# Fitting a nanobody to a basic loop with an exposed phenylalanine

A loop that displays an aromatic ring among lysines and arginines poses two chemical problems. The ring needs shelter from water, while the charges need either water or polar partners. This site, on a sirtuin-type deacetylase domain-containing protein from Syntrophorhabdaceae, combined such a loop with neighbouring helices and a strand.

Target sequence: MADNATDRTNIEHSETAQRYDRLRKSIPFIRKPNVLLLTCGISGTFPNEVPLILQMVKEFDAFNEGNDPWNEHDFGAFDFRGEMIFWKIDDHKGHEGYELVLTVMLASEY

Starting nanobody sequence: QVQLQESGGGLVQAGGSLRLSCAASGTIFSLLSIGWYRQAPGKERELVAGITSSGWINYADSVKSRFTISRDNAKNTVYLQMNSLKPEDTAVYYCAAFPEDDLDTDYWGQGTQVTVSS

A model of the two together, with the target as the first chain:
């Protein structure tokens, strides 16, 4: 018999991953109370290529146990022209007026 | 004040097509990003397709290749052509407008029902 606590936990992680996926896959249509942030490293290193980088964030699907151990789809990394790009989603739960914050950054800025 | 008027919803058999229209007034249309959203009962509203003021298009994975979004700036209208409709596409479809010069204000239409029978 499946453990009820395990079943609820798996359902919660699936719902979290779906919620985070809906945010990320809605790029560039992210509006308050959610926000998309680009770090200075991204805009300074790739000023003319932000749309390409954001498309790669939107399409990211390379989750595994090493980078997504809780199956929440709240972090990813990929190579773009020799730079490692990180993205992450943080749930601010309304703190500072934000719900979900999607941040795109260089790995060196993490 | 931006006003959005949706039209084109209705009842259609699976495999059929519908074309939704979203006509915008009360602002400079070329400054608007427009998104089509849908909500089935008991589900959260989800982005189906969007087109930015600069022409960047987003499709949800579930509708990619079947739906096409386009805008006609001369008519202040965004269209959603929905082909190969499935029962899973049944929902209320909402047009939303996002002015590029006012990131705090979103405008929503009243919604139009799309029902796909099997």

Nothing here was made or assayed, so all structures and binding effects are computed predictions. Numbering runs sequentially along each chain and follows no antibody scheme.

In the starting model, the binder's Leu47, Thr52, Asn58 and Phe98 surrounded target Phe29, and its Trp56 lay against target Ile27, Pro28, Pro51 and Leu54. Binder Glu44, Asp61, Asp104 and Asp106 paired with target Arg22, Lys25, Lys32 and Arg31, respectively. Each mutant was compared with the reference, meaning the best design up to that point.

## CDR1 beside the aromatic ring

When S33T was applied to the binder, predicted binding went down sharply. Binder Ser33 had only grazed target Phe29, and with threonine the complex could not be modelled with confidence. Threonine adds a methyl branch close to the backbone, for which there may have been no room.

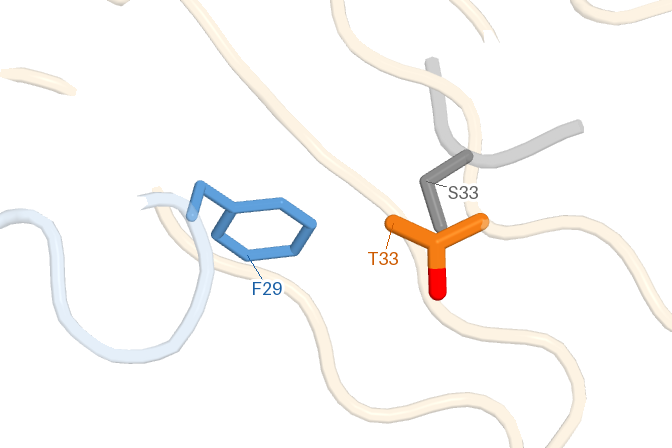
S33T beside target Phe29, with the old side chain in gray, the new one in orange and target residues in blue. Throughout, dashed lines are the polar contacts of just the one model drawn; some don't hold up in repeat predictions, and the text doesn't count them.

Applied to the reference, I34V was predicted to favor binding. The smaller valine, like isoleucine, hardly reached target Phe29. Elsewhere, binder Tyr37 gained a hydrogen bond to the Phe29 backbone, and binder Glu44 gained packing and a salt bridge with target Arg19. This suggested an indirect effect on how the nanobody sat. I34V was carried forward.

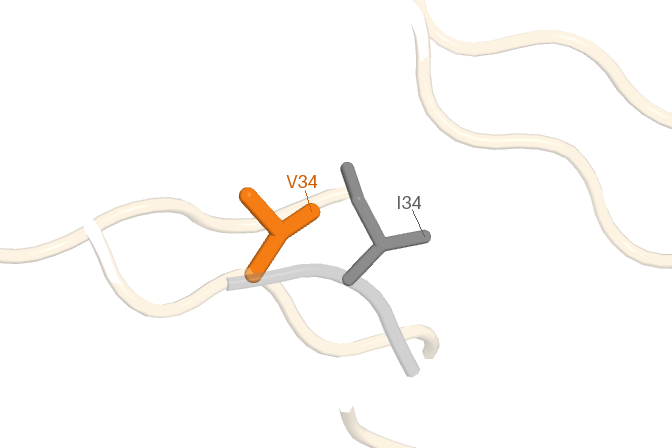
I34V, with no target residue near enough to be drawn.

## CDR2 and CDR3 along the target loop

The computed verdict on N58T was an impaired binder. In CDR2, Asn58 had hydrogen-bonded to the backbone at target Lys25 and Ile27 while resting against target Phe29 and Lys58. Threonine kept the Ile27 bond and the Phe29 contact and formed a bond to target Lys58, but gave up the Lys25 bond. The contacts gained with I34V also vanished, although binder Ser33 now lay against Phe29. A short hydroxyl side chain probably could not span the loop as the amide had.

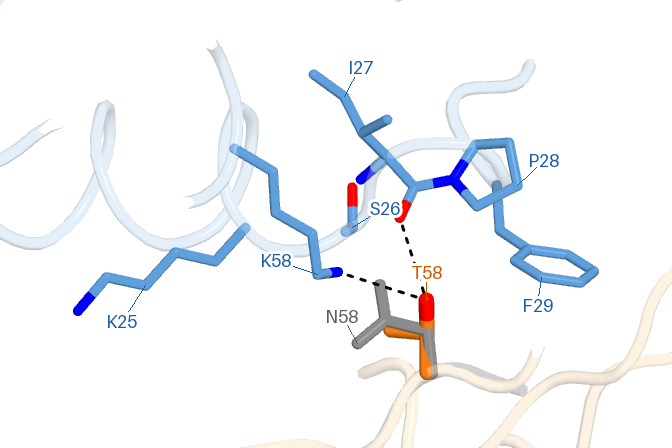
N58T among target Lys25, Ser26, Ile27, Pro28, Phe29 and Lys58.

With T105R in the binder, predicted binding fell. This CDR3 position bonded to target Arg31 through the backbone both before and after the mutation. Farther away, packing was lost between binder Glu44 and target Arg19, and between binder Asn58 and target Lys58. An added positive charge may have suited this basic site poorly, but the local contacts offered no explanation.

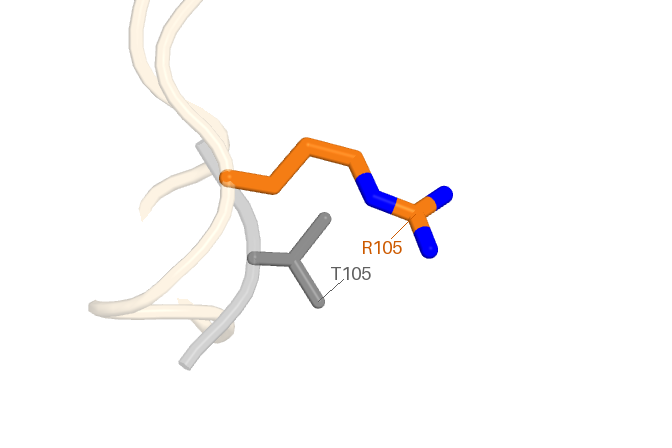
T105R, with no target residue within drawing range.

T52I strongly disfavored binding in the prediction. Thr52 of CDR2 had rested against target Phe29, whereas the isoleucine mutant yielded no reliable placement. Extra hydrocarbon beside an aromatic ring can look attractive, but here the added bulk or the missing hydroxyl presumably spoiled the fit.

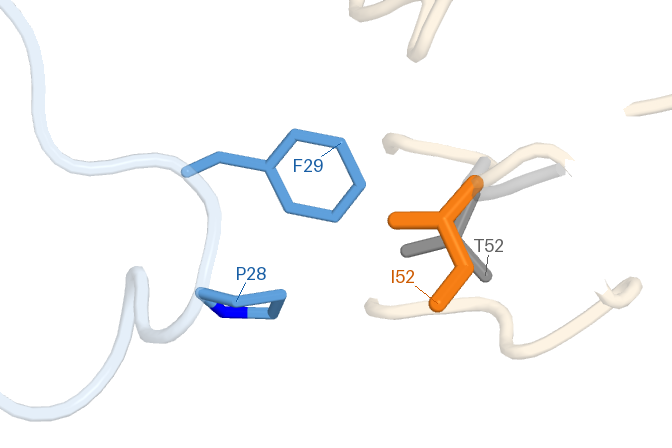
T52I next to target Pro28 and Phe29.

For N58D, the modelled verdict was a weaker binder. Aspartate formed a salt bridge with target Lys58 but lost asparagine's two backbone bonds and its contact with target Phe29. Binder Trp56, Asp61 and Asp102 also lost contacts with target Pro51, Lys25 and Arg31, respectively, and binder Glu44 approached the like-charged target Glu99. A carboxylate cannot donate hydrogen bonds as an amide does, and the new ion pair apparently did not compensate.

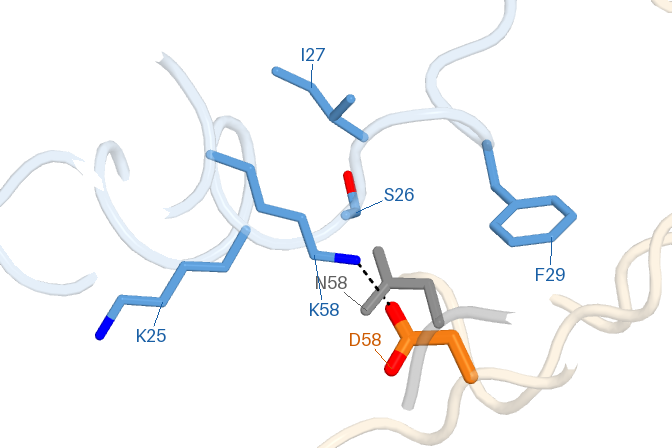
N58D with target Lys25, Ser26, Ile27, Phe29 and Lys58.

When T105S was introduced, expected binding went down. Serine preserved the backbone bond to target Arg31, yet binder Tyr37 lost its bond to target Phe29 and binder Glu44 left target Arg19. Threonine's branch may have helped to shape CDR3, since serine leaves a backbone more flexible.

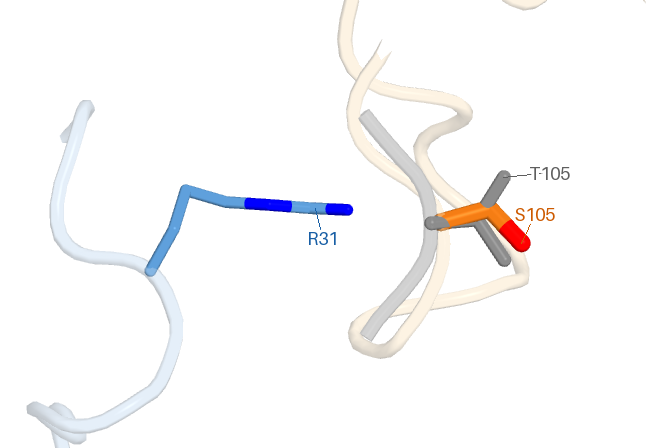
T105S near target Arg31, with the old binder superimposed on the new pose.

Applied to the reference, F98Y was computed to disfavor binding heavily. Both rings at this CDR3 position lay against target Phe29 and Arg31. With tyrosine, however, binder Asp104 lost its salt bridge to target Lys32, and binder Asn58 its packing on target Lys58. A hydroxyl needs both space and a polar partner, and one of these may have been lacking.

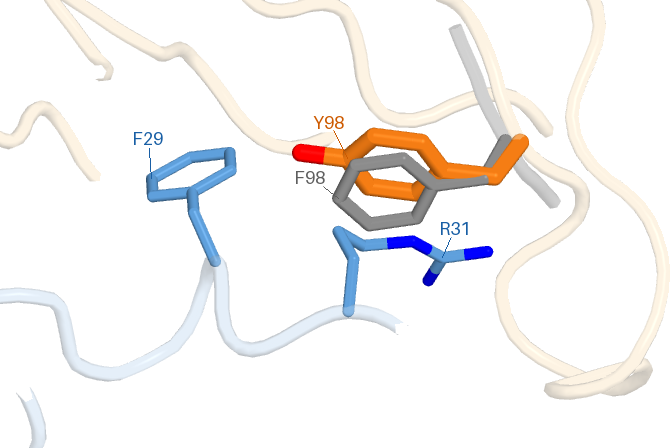
F98Y against target Phe29 and Arg31.

## The three CDRs around Phe29 and Arg31

The predicted verdict on S33K was a severely impaired binder. Replacing the serine at the edge of target Phe29 again left no trustworthy model of the complex. Lysine and threonine differ greatly, but both are larger than serine, which pointed to limited space.

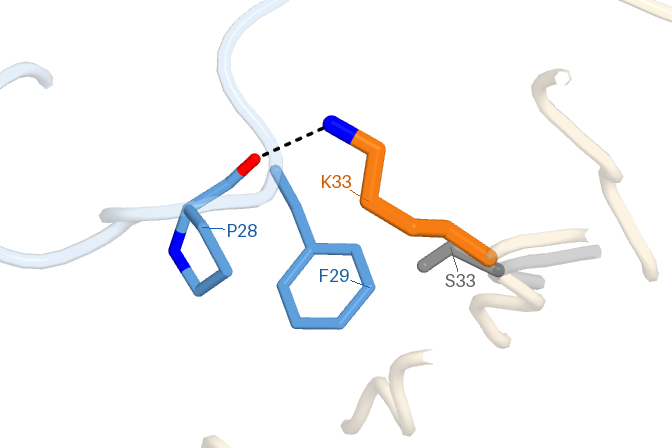
S33K beside target Pro28 and Phe29.

Once I51W was applied, predicted binding went up. At this CDR2 position, tryptophan made only the same marginal contact with target Phe29 as isoleucine. Binder Asp102 and Leu103 actually lost backbone bonds to target Arg31, and binder Asp104 lost its salt bridge to target Lys32. The contacts therefore did not explain the gain, though the large ring might have altered packing within the nanobody. The reference became I34V+I51W.

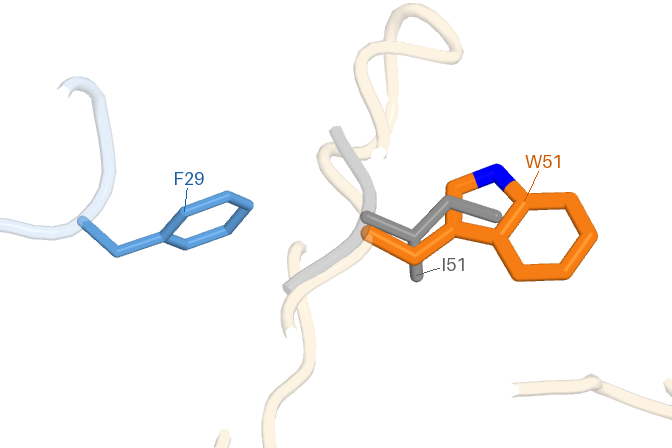
I51W near target Phe29.

On that reference, P99L favored binding in the model. Neither proline nor leucine at this CDR3 position touched the target consistently. However, binder Asp102 recovered its backbone bond to target Arg31, and binder Asp104 its salt bridge to target Lys32. Proline restricts backbone geometry, so its removal may have let CDR3 settle against the target loop. The mutation was kept, giving I34V+I51W+P99L.

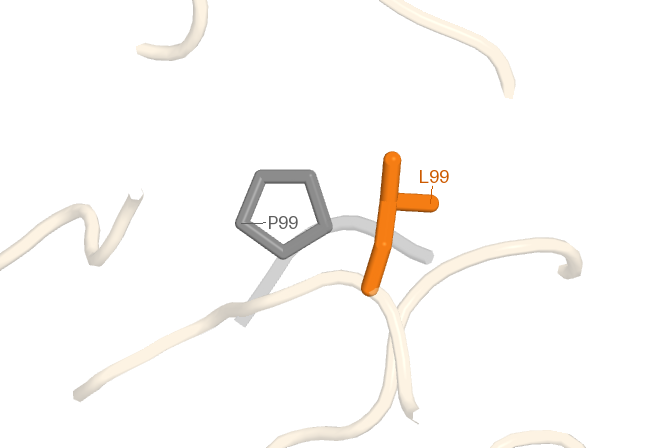
P99L, with no target residue close enough to appear.

F98L received a computed verdict of a much poorer binder. Binder Phe98 had contacted both target Phe29 and Arg31, and with leucine no dependable arrangement emerged. Leucine is hydrophobic too, but lacks the flat aromatic face that probably suited both the neighbouring ring and the arginine.

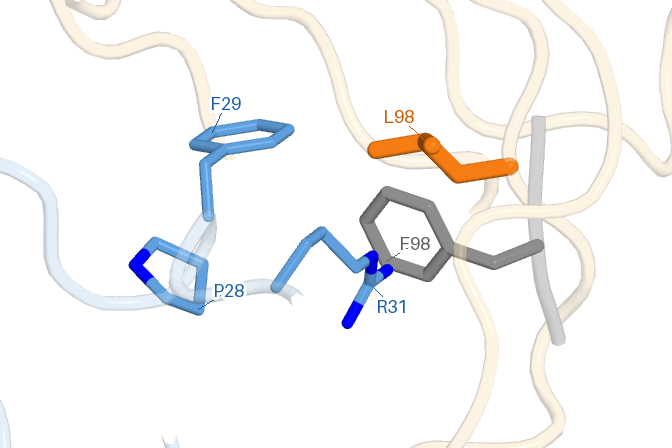
F98L with target Pro28, Phe29 and Arg31.

With L103F applied, predicted binding stayed roughly flat. Binder Leu103 had lain against Val35 on the target's strand, whereas phenylalanine only brushed target Arg31 and Lys32. The Val35 contact thus appeared to matter little, and the reference kept leucine.

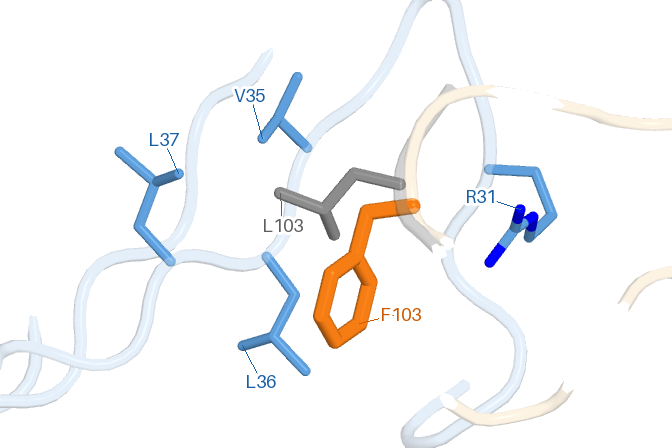
L103F near target Arg31, Val35, Leu36 and Leu37.

Applied to the triple mutant, F98Y again strongly disfavored predicted binding. Tyrosine still met target Phe29 and Arg31, but this time binder Tyr37 lost its bond to the Phe29 backbone and binder Glu44 lost its hold on target Arg19. Taken with the leucine result, this suggested that the position needed a ring without a polar tip.

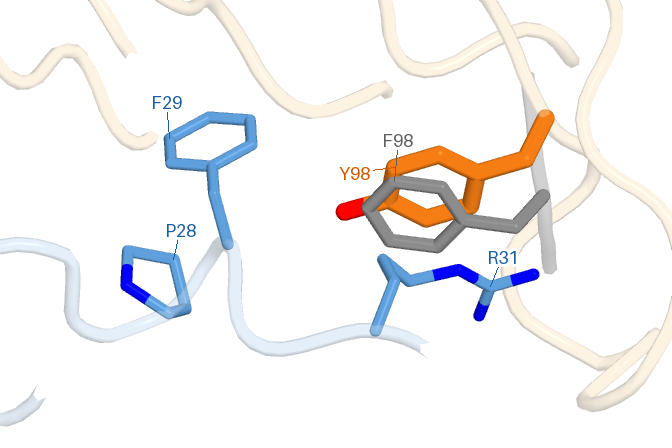
F98Y beside target Pro28, Phe29 and Arg31.

## Polar side chains flanking the ring

On the current reference, the modelled verdict for N58T was a greatly impaired binder. Threonine lay against target Pro28 and Phe29 and bonded to target Lys58, but made neither of asparagine's backbone bonds. Binder Thr52 gained contact with target Pro28, while binder Glu44 lost its packing on target Arg19 and gained a salt bridge with target Arg22. All the substitutions at binder position 58 had traded backbone bonding for a polar link to the target lysine, apparently a poor exchange.

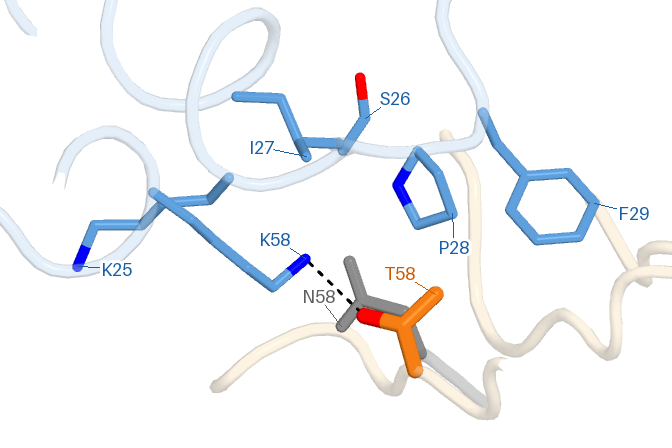
N58T surrounded by target Lys25, Ser26, Ile27, Pro28, Phe29 and Lys58.

When T105L was applied, expected binding remained about level. In this background, binder Thr105 scarcely reached target Arg31, and leucine did likewise. Binder Arg45 gained a bond to the Arg31 backbone without evident benefit, so threonine stayed. Leucine's acceptance showed that neither a hydroxyl nor threonine's particular branching was required in this reference.

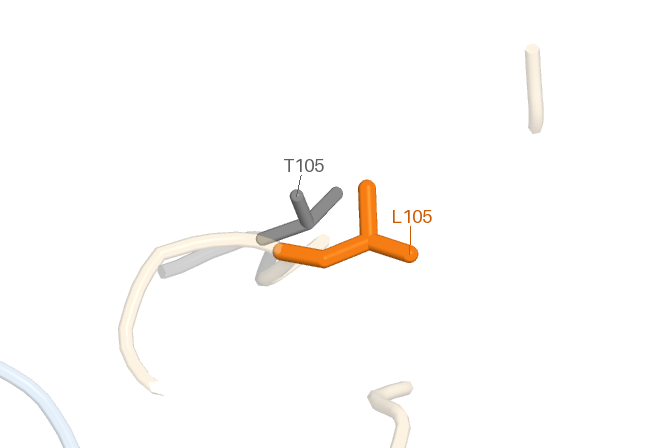
T105L, with no target residue close enough to be shown.

D106W was predicted to disfavor binding by a wide margin. Binder Asp106 had both packed against target Arg31 and formed a salt bridge with it, while the tryptophan mutant could not be placed confidently. An indole can stack on arginine, but here the loss of charge, the added bulk or both seemed to outweigh that possibility.

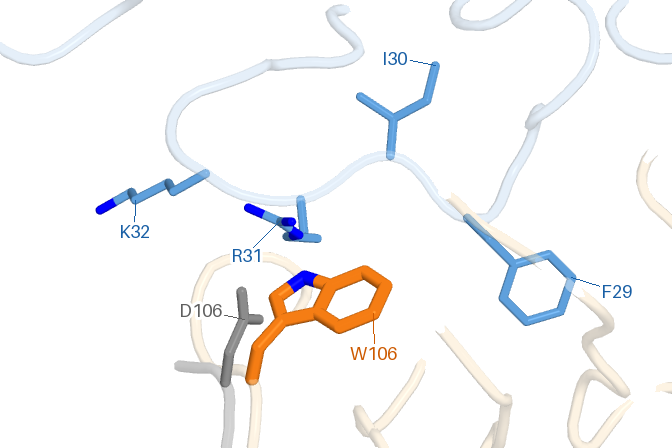
D106W among target Phe29, Ile30, Arg31 and Lys32.

## The whole interface

The best design overall was I34V+I51W+P99L. It had a confidently modelled interface and was predicted to bind far better than the starting nanobody.

Final sequence: QVQLQESGGGLVQAGGSLRLSCAASGTIFSLLSVGWYRQAPGKERELVAGWTSSGWINYADSVKSRFTISRDNAKNTVYLQMNSLKPEDTAVYYCAAFLEDDLDTDYWGQGTQVTVSS

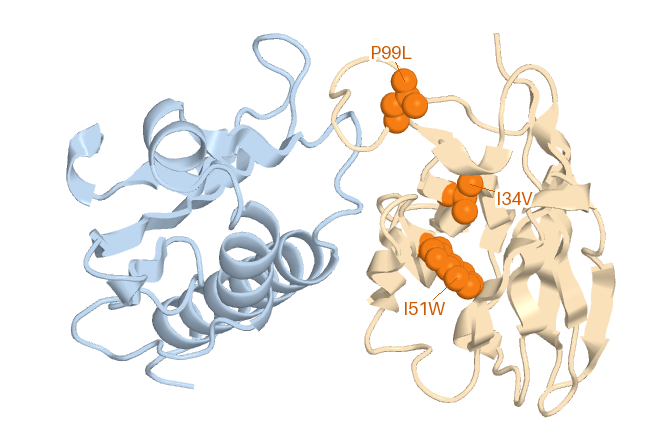
The final complex, with the target in pale blue, the binder in pale orange and side chains that differ from the start as orange spheres.

The predictions favored a closely fitted surround for target Phe29: a small serine at binder position 33, a compact threonine at 52 and a plain aromatic ring at 98. They also favored binder Asn58, whose amide bonded to the backbone at target Lys25 and Ile27, and an acidic Asp106 facing target Arg31. Binder Tyr37, Leu47 and Trp56, together with the acids Glu44, Asp61 and Asp104, completed much of the modelled interface but were never mutated.

The predicted gains came from binder Val34, Trp51 and Leu99, which had little or no target contact and probably acted indirectly. Binder position 103 accepted phenylalanine, and 105 accepted leucine, though arginine and serine there had fared worse in an earlier background. What the predictions argued against was enlarging binder residue 33 or 52, removing or hydroxylating the ring at 98, giving up the amide at 58, and replacing the acid at 106 with a bulky neutral side chain.